# Shaping a minibinder against FliS

The target is the flagellar secretion chaperone FliS from Erwiniaceae.

Target sequence: MYSNDHLDGYDYLSADLERQVATATPHQLVLIMFSGLMDELVRAKSHIHAKRYEQKAHSINRCIDLLNALSSALNVEQGGELARSLASLYDYAVRCLYEASHQLSVDKITEVESLLTEIEAGWREMAV

Starting binder sequence: MLTDREEVELTLKFMRRIAKASRERGLTEEQIEEVQDAAALGLAFRALRKFGFTEEEIEEMWRP

Predicted complex (target, then binder):
């Protein structure tokens, strides 16, 4: 079950994302999760500008959940330096988002967005 | 750290090197997909070893 929280509402895109997750390979899942991250970061910035702080908190919490899931999927024990480097980047992004949410800082969110955009491009370029 | 752009650039460089090396070795599409999926879990080097890359070749990919 995705969410008992139907108060946020679904749209057609959410249902389509659900189907994509159910059939995704690990690499495809990473790309799907990054797409969700970027969408929520844009929403969080918009919410801060509009002073919709409850909605901002929801968007930031979704981002943190996605980053924690990405980090938890890594096998740092057996993956070597790449796994450790990815775990560090995801953990750093989580800490930056906690700070950004507390400070209501669009600048901090933009820094995380820039980092994640570069990493997402790396994952996309790896795909054939 | 977010301000450590060097670490980001090194990570991106490694991802590109893995993809390039896989193509140059002549891995099949299925093998390349396995490397990509392993990379998503942080296990790219294990997958490369499975497909015959030596430890020296893998270490060179990780070089700054």
């Amino acid at each position: 079950m995705y969410s008992n929280d139907h108060l946020d509402g679904y749209d057609y895109l959410s249902a389509d994302l659900e189907r994509q997750v159910a059939t995704a390979t690990p690499h495809q899942l990473v790309l799907i999760m990054f797409s969700g991250l970027m969408d929520e970061l844009v929403r969080a910035k918009s919410h801060i500008h509009a002073k919709r702080y409850e909605q901002k908190a929801h968007s930031i919490n979704r981002c943190i959940d996605l980053l924690n899931a990405l980090s938890s999927a890594l096998n740092v024990e057996q993956g070597g330096e790449l796994a450790r480097s990815l775990a560090s980047l995801y953990d750093y992004a989580v800490r930056c988002l906690y700070e950004a949410s507390h400070q209501l800082s669009v600048d901090k969110i933009t820094e995380v967005e820039s980092l994640l955009t570069e990493i997402e491009a790396g994952w996309r370029e790896m795909a054939v | 750290m977010l301000t450590d752009r060097e670490e980001v650039e090194l990570t991106l460089k490694f991802m590109r090197r893995i993809a390039k090396a896989s193509r140059e070795r002549g891995l099949t599409e299925e093998q390349i997909e396995e490397v990509q999926d392993a990379a998503a879990l942080g296990l790219a080097f294990r997958a490369l070893r499975k497909f015959g890359f030596t430890e020296e070749e893998i270490e060179e990919m990780w070089r700054p």

All structures here are computer predictions, and every outcome is calculated from the modelled interface rather than measured.

Step 1. The A40M substitution compromises predicted affinity for the target. Ala40, in the binder's second helix, rests against the target's Pro26 and Trp123. With methionine there, the binder cannot be placed reliably, which suggests that a spot suited to a methyl group has too little room for a long side chain. The starting design remains the parent, the best design so far and the base for the next step.

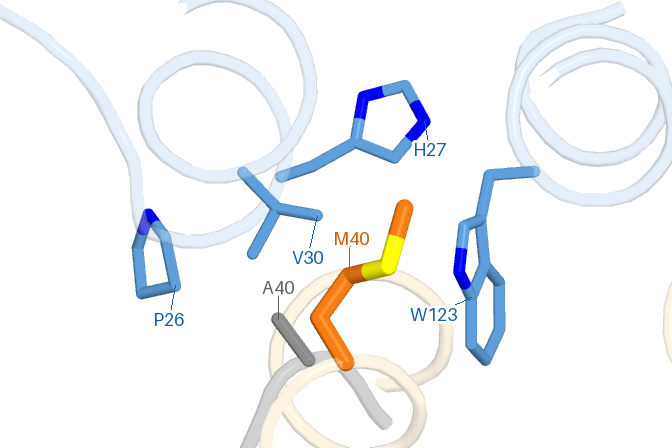
A40M beside target Pro26, His27, Val30 and Trp123, with the old side chain in gray, the new one in orange and target residues in blue. Throughout, dashed lines are the polar contacts of just the one model drawn; a bond that most other predictions lack is treated as absent in the text.

Step 2. Following D4I, the complex shows improved predicted binding. Asp4, in the binder's first helix, has no steady partner, whereas isoleucine packs against target Tyr92. A branched hydrocarbon probably suits that aromatic ring better than a carboxylate, which prefers water. Binder Glu7 also gains a hydrogen bond to target Ser85. D4I is carried forward.

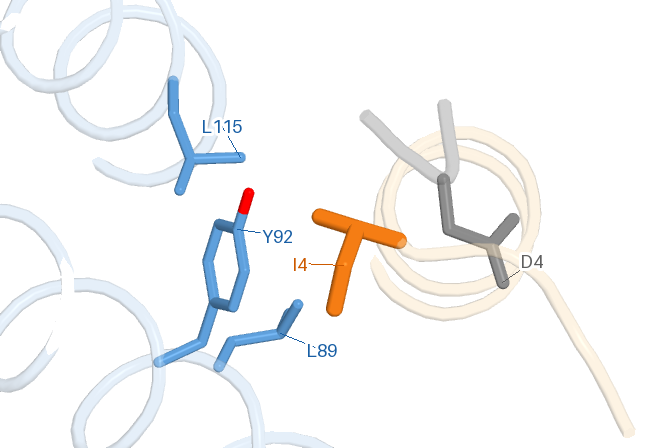
D4I with target Leu89, Tyr92 and Leu115.

Step 3. The short version for D37T with L43K: likely much worse binding. In the parent, Asp37 of the second helix lies against target Pro26 and hydrogen-bonds to Thr25 and the His27 backbone. Binder Leu43, in the third helix, leans on target Asn75 and Gln78. The variant has no dependable bound model. Disturbing the hydrogen bonds or charging a packing position could each be responsible, and neither substitution is kept.

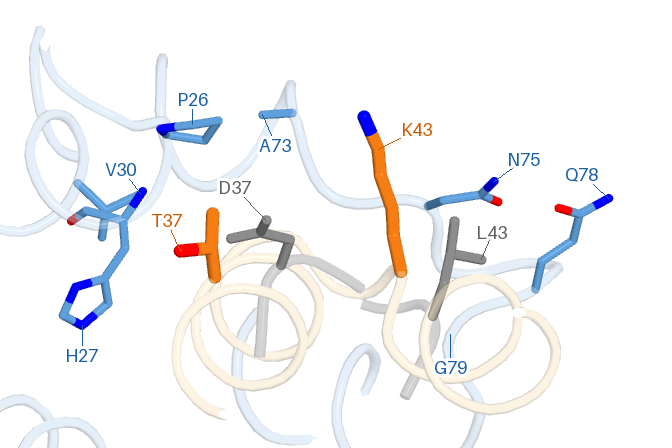
D37T and L43K with target Pro26, His27, Val30, Ala73, Asn75, Gln78 and Gly79.

Step 4. For R16P, the predicted call is sharply reduced binding. Binder Arg16 forms a salt bridge from the first helix to target Glu125, and the proline variant finds no convincing placement. Proline removes the positive charge and lacks the backbone hydrogen that a helix needs, so the damage may extend to the helix itself. The parent stands.

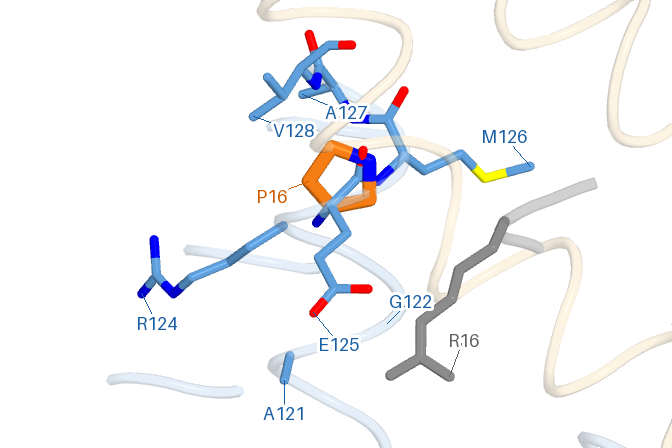
R16P laid onto the parent's pose, near target Ala121, Gly122, Glu125 and Met126.

Step 5. Once E7D and L43Y are in the sequence, affinity is expected to be far lower. Binder Glu7 hydrogen-bonds to target Ser85 and packs against both it and Leu89, but aspartate, one carbon shorter, only grazes them. At binder position 43, tyrosine keeps the contact with target Gln78 and loses Asn75. Both sites give something up, so the cost may be shared. The pair is dropped.

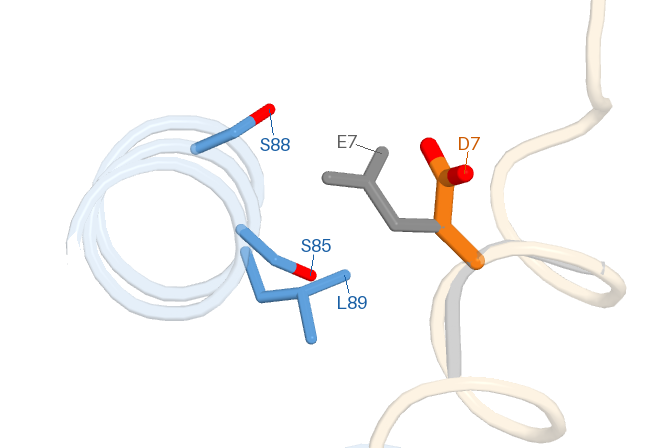
E7D with target Ser85, Ser88 and Leu89.

Step 6. As a result of R16W and I18L, a great deal of predicted affinity is lost. In the parent's first helix, Arg16 pairs with target Glu125 and Ile18 touches target Met126. Tryptophan trades the charge for a bulky ring, while leucine moves the side chain's branch point. No trustworthy complex emerges to show which change matters, and the parent is retained.

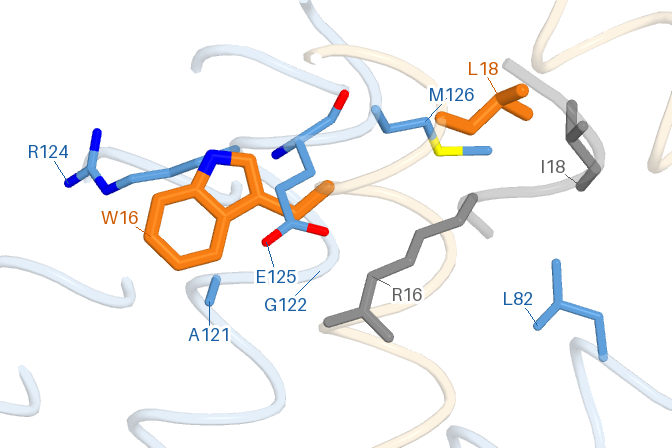
R16W and I18L laid onto the parent's pose, with target Leu82, Ala121, Gly122, Arg124, Glu125 and Met126.

Step 7. The L12V and Q36A substitutions greatly boost predicted affinity. In the binder's first helix, Leu12 contacts target Glu118, and valine adds Ile119. In the second, Gln36 touches target His27, Met126 and Ala127 and hydrogen-bonds to the Met126 backbone, while alanine keeps only His27. Binder Arg16, Ala19 and Ile32 gain packing against target Glu125, Met126 and Ala127, respectively, although a salt bridge to Glu118 and hydrogen bonds to Ser85 disappear. Smaller side chains may let the helices settle more comfortably, but neither substitution can take the credit alone. Both enter the parent.

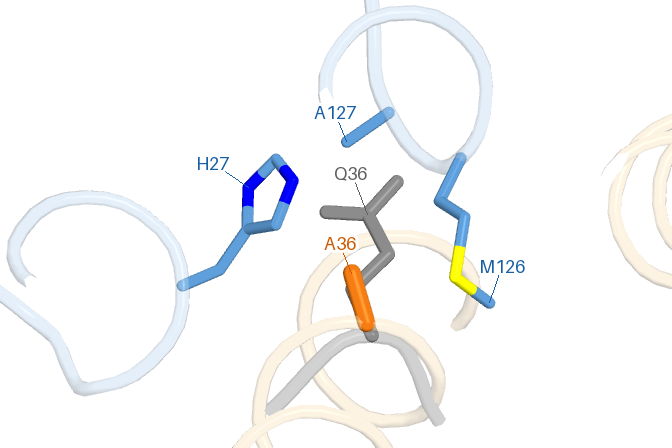
Q36A with target His27, Met126 and Ala127.

Step 8. Following R16Y and E33V, modelled binding is essentially unchanged. Tyrosine at binder position 16 gives up the salt bridge to target Glu125 but lies against that residue and Gly122, so packing may make up for the missing charge. Position 33, in the binder's second helix, has no lasting target contact as either glutamate or valine. The parent stays as it is.

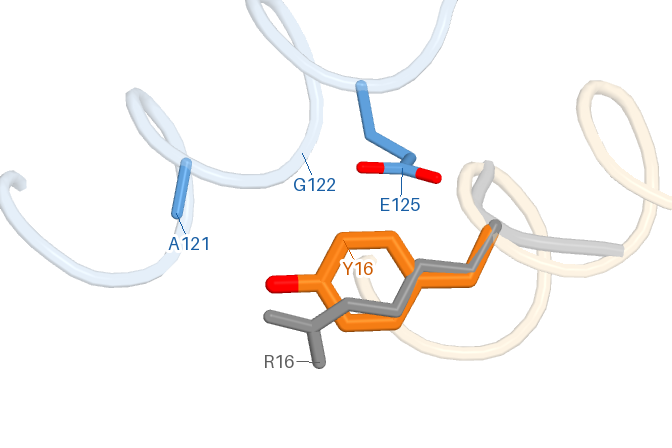
R16Y with target Ala121, Gly122 and Glu125.

Step 9. The short version for R16H with A40P: binding is predicted to be far worse. Binder His16 still touches target Glu125, with a hydrogen bond replacing the salt bridge. Binder Pro40 keeps target Trp123 but exchanges Pro26 for Val30, and its neighbour Leu41 also loses Pro26. Proline plausibly distorts the end of the second helix, though a weaker link to Glu125 may contribute. Neither is kept.

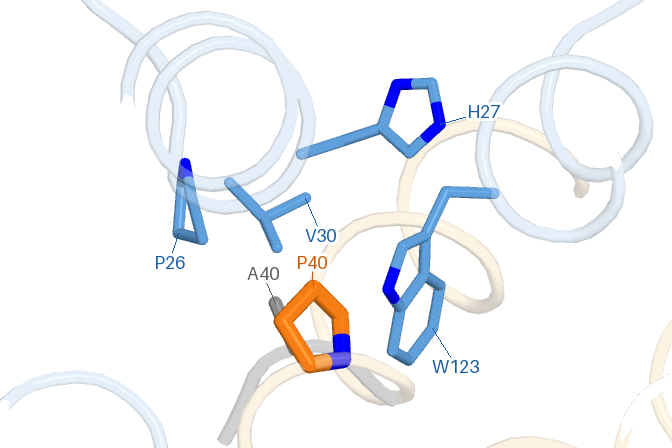
A40P with target Pro26, His27, Val30 and Trp123.

Step 10. For R5G with V8R, the prediction is reduced binding. In the binder's first helix, Arg5 only brushes the target, and glycine makes no steady contact. Binder Val8 sits against target Leu89, Leu115 and Glu118, whereas arginine loses Leu89 and forms a salt bridge to Glu118. The new charge pair may be poor compensation for a compact nonpolar group between two leucines, and glycine may also loosen the helix. The parent is unchanged.

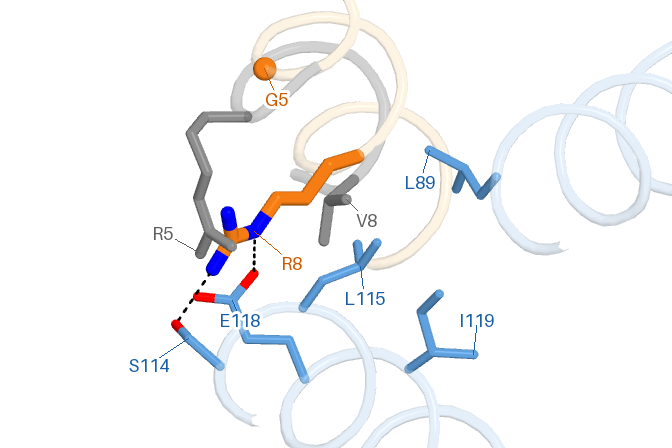
V8R and R5G with target Leu89, Ser114, Leu115, Glu118 and Ile119.

Step 11. With A36Q and D37N in the sequence, computed affinity is lower. Binder Gln36 recovers its contacts with target Met126 and Ala127, while binder Val12 loses target Ile119 and binder Ile32 loses Ala127. Asn37 preserves the aspartate's contacts with target Thr25, Pro26 and His27, although a neutral amide may accept those hydrogen bonds less strongly. Either the added bulk or the lost charge could matter. The pair is set aside.

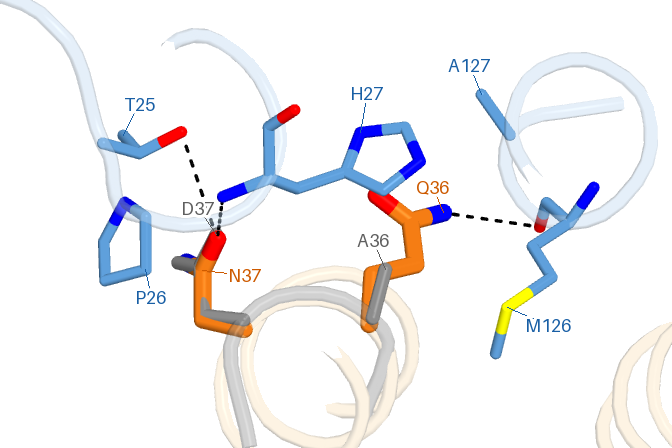
A36Q and D37N with target Thr25, Pro26, His27, Met126 and Ala127.

Step 12. As a result of A36Q and D37V, predicted affinity falls steeply. Binder Gln36 behaves as in step 11. Val37 still touches target Pro26, but its side chain cannot hydrogen-bond to Thr25 or the His27 backbone. This variant differs from the previous one only at position 37, so the larger drop points to the value of those bonds. The parent keeps Ala36 and Asp37.

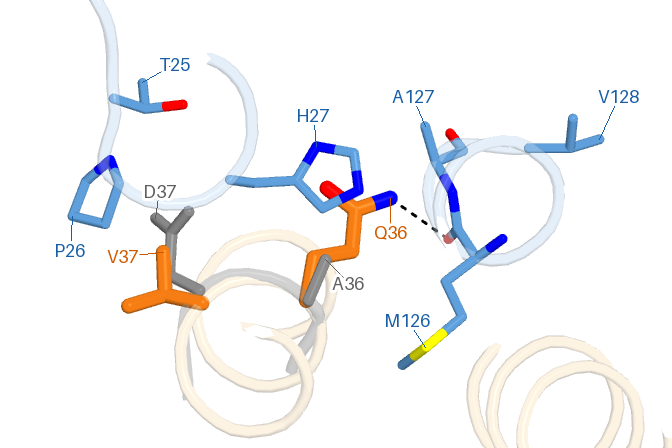
A36Q and D37V with target Thr25, Pro26, His27, Met126, Ala127 and Val128.

Step 13. The V12L and L41T substitutions weaken predicted affinity. Leucine at binder position 12 retains target Glu118 but loses Ile119. At the end of the binder's second helix, Thr41 keeps the backbone hydrogen bond to target Asn75 but lacks leucine's contact with Pro26. Polar links to target Glu118 and Ser85 return elsewhere, apparently without making up for the lost nonpolar packing. Both substitutions are left behind.

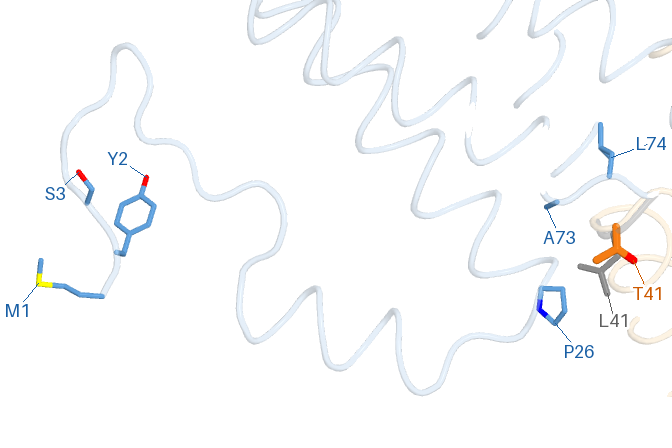
L41T with target Met1, Tyr2, Ser3, Pro26, Ala73 and Leu74.

Step 14. Following R5W and R16K, the complex shows about the same predicted binding. Binder Trp5 packs against target Ser114 and Leu115, which arginine only skims. Binder Lys16 preserves the salt bridge to target Glu125, as suits another long, positive side chain, and adds contact with Ala121 and Gly122. The contacts do not explain why this extra packing brings no gain. The parent stands.

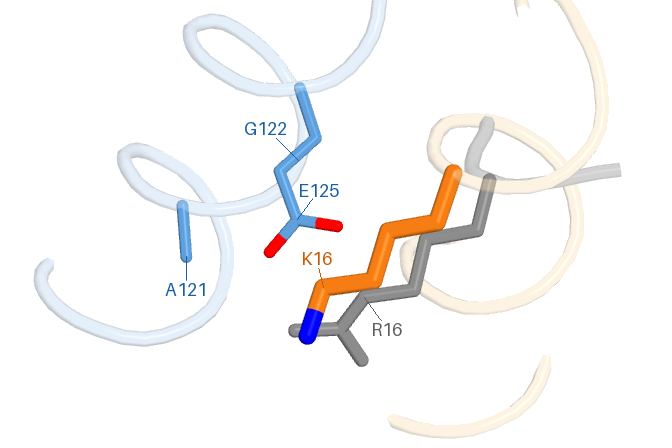
R16K with target Ala121, Gly122 and Glu125.

Step 15. The short version for A40F with G42A: much poorer binding is expected. The variant has no reliable bound arrangement. Phenylalanine puts a large ring where binder Ala40 meets target Pro26 and Trp123, echoing the crowding inferred in step 1. Gly42, in a binder loop, makes only glancing contact around target Leu74 and Asn75, and alanine could restrict that turn. Neither is adopted.

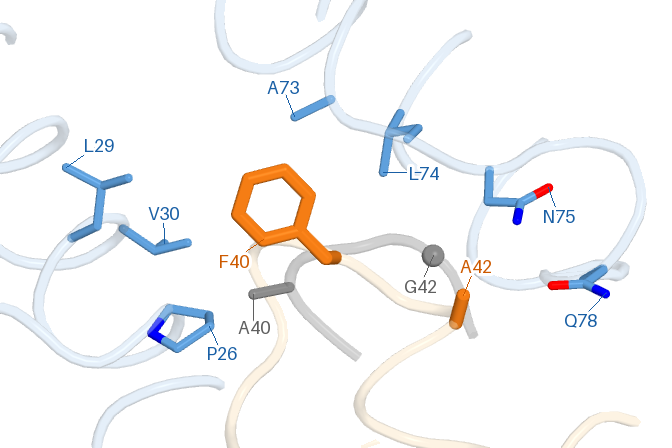
A40F and G42A with target Pro26, Leu29, Val30, Ala73, Leu74, Asn75 and Gln78.

Step 16. For F14L with A36L, the predicted call is a large loss of binding. Position 14, in the binder's first helix, contacts target Leu82 with either side chain. Binder Leu36 reaches beyond target His27 to Trp123, Met126 and Ala127, but binder Val12, Ile32 and Ala39 lose their contacts with target Ile119, Ala127 and Met126, respectively. Leucine may act as a wedge here, although losing the ring at position 14 could also hurt. The pair is discarded.

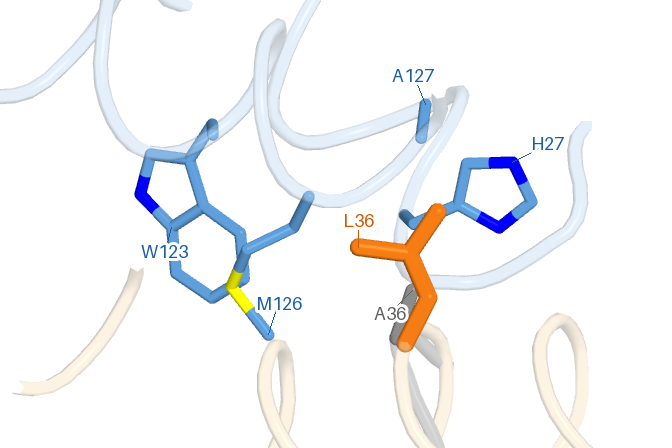
A36L with target His27, Trp123, Met126 and Ala127.

Step 17. Once L10R and I18A are in the sequence, affinity is predicted to be higher. Both lie in the binder's first helix. Leu10 has no steady partner, whereas arginine forms a salt bridge with target Glu81. Ala18 gives up most of isoleucine's contact with target Met126. Nearby, binder Arg5 regains its salt bridge to target Glu118, and binder Val8 picks up target Ile119 as Val12 loses its packing. The new charge pair is a plausible source of the gain, but it is not tested alone. Both substitutions are kept.

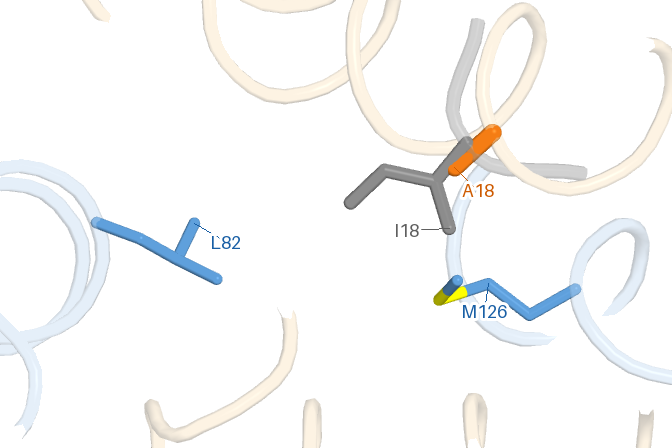
I18A with target Leu82 and Met126.

The best design overall comes from step 17 and carries D4I, L10R, L12V, I18A and Q36A. It is predicted to bind far better than the start, and its interface is modelled with confidence.

Final binder sequence: MLTIREEVERTVKFMRRAAKASRERGLTEEQIEEVADAAALGLAFRALRKFGFTEEEIEEMWRP

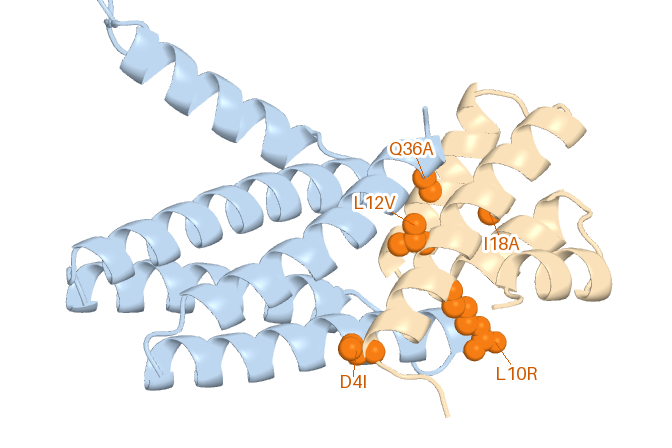
The whole final complex, with the target in pale blue, the binder in pale orange and side chains that differ from the start as orange spheres.

Against FliS, the predictions favor a first helix with a nonpolar face. Binder Ile4 meets target Leu89 and Tyr92, binder Val8 sits among target Leu89, Leu115 and Ile119, and binder Met15 covers target Gly122, Trp123 and Met126. Long polar side chains flank that face, with glutamate at position 7 and with Arg5, Arg10 and Arg16 facing target Glu118, Glu81 and Glu125. Position 16 has some latitude, since variants carrying lysine or tyrosine there hold level.

In the second helix, the predictions favor alanine at positions 36 and 40, aspartate at 37 to hydrogen-bond with target Thr25 and the His27 backbone, and leucine at 41, followed by leucine at 43 in the third helix. They disfavor bulk at 36 or 40, proline in the contacting helices, arginine at 8, a shorter side chain at 7 and a nonpolar one at 37. Many of these preferences rest on paired substitutions, but together they suggest that FliS wants small residues where the helices come close, nonpolar ones over its hydrophobic patches and complementary charges along the edges.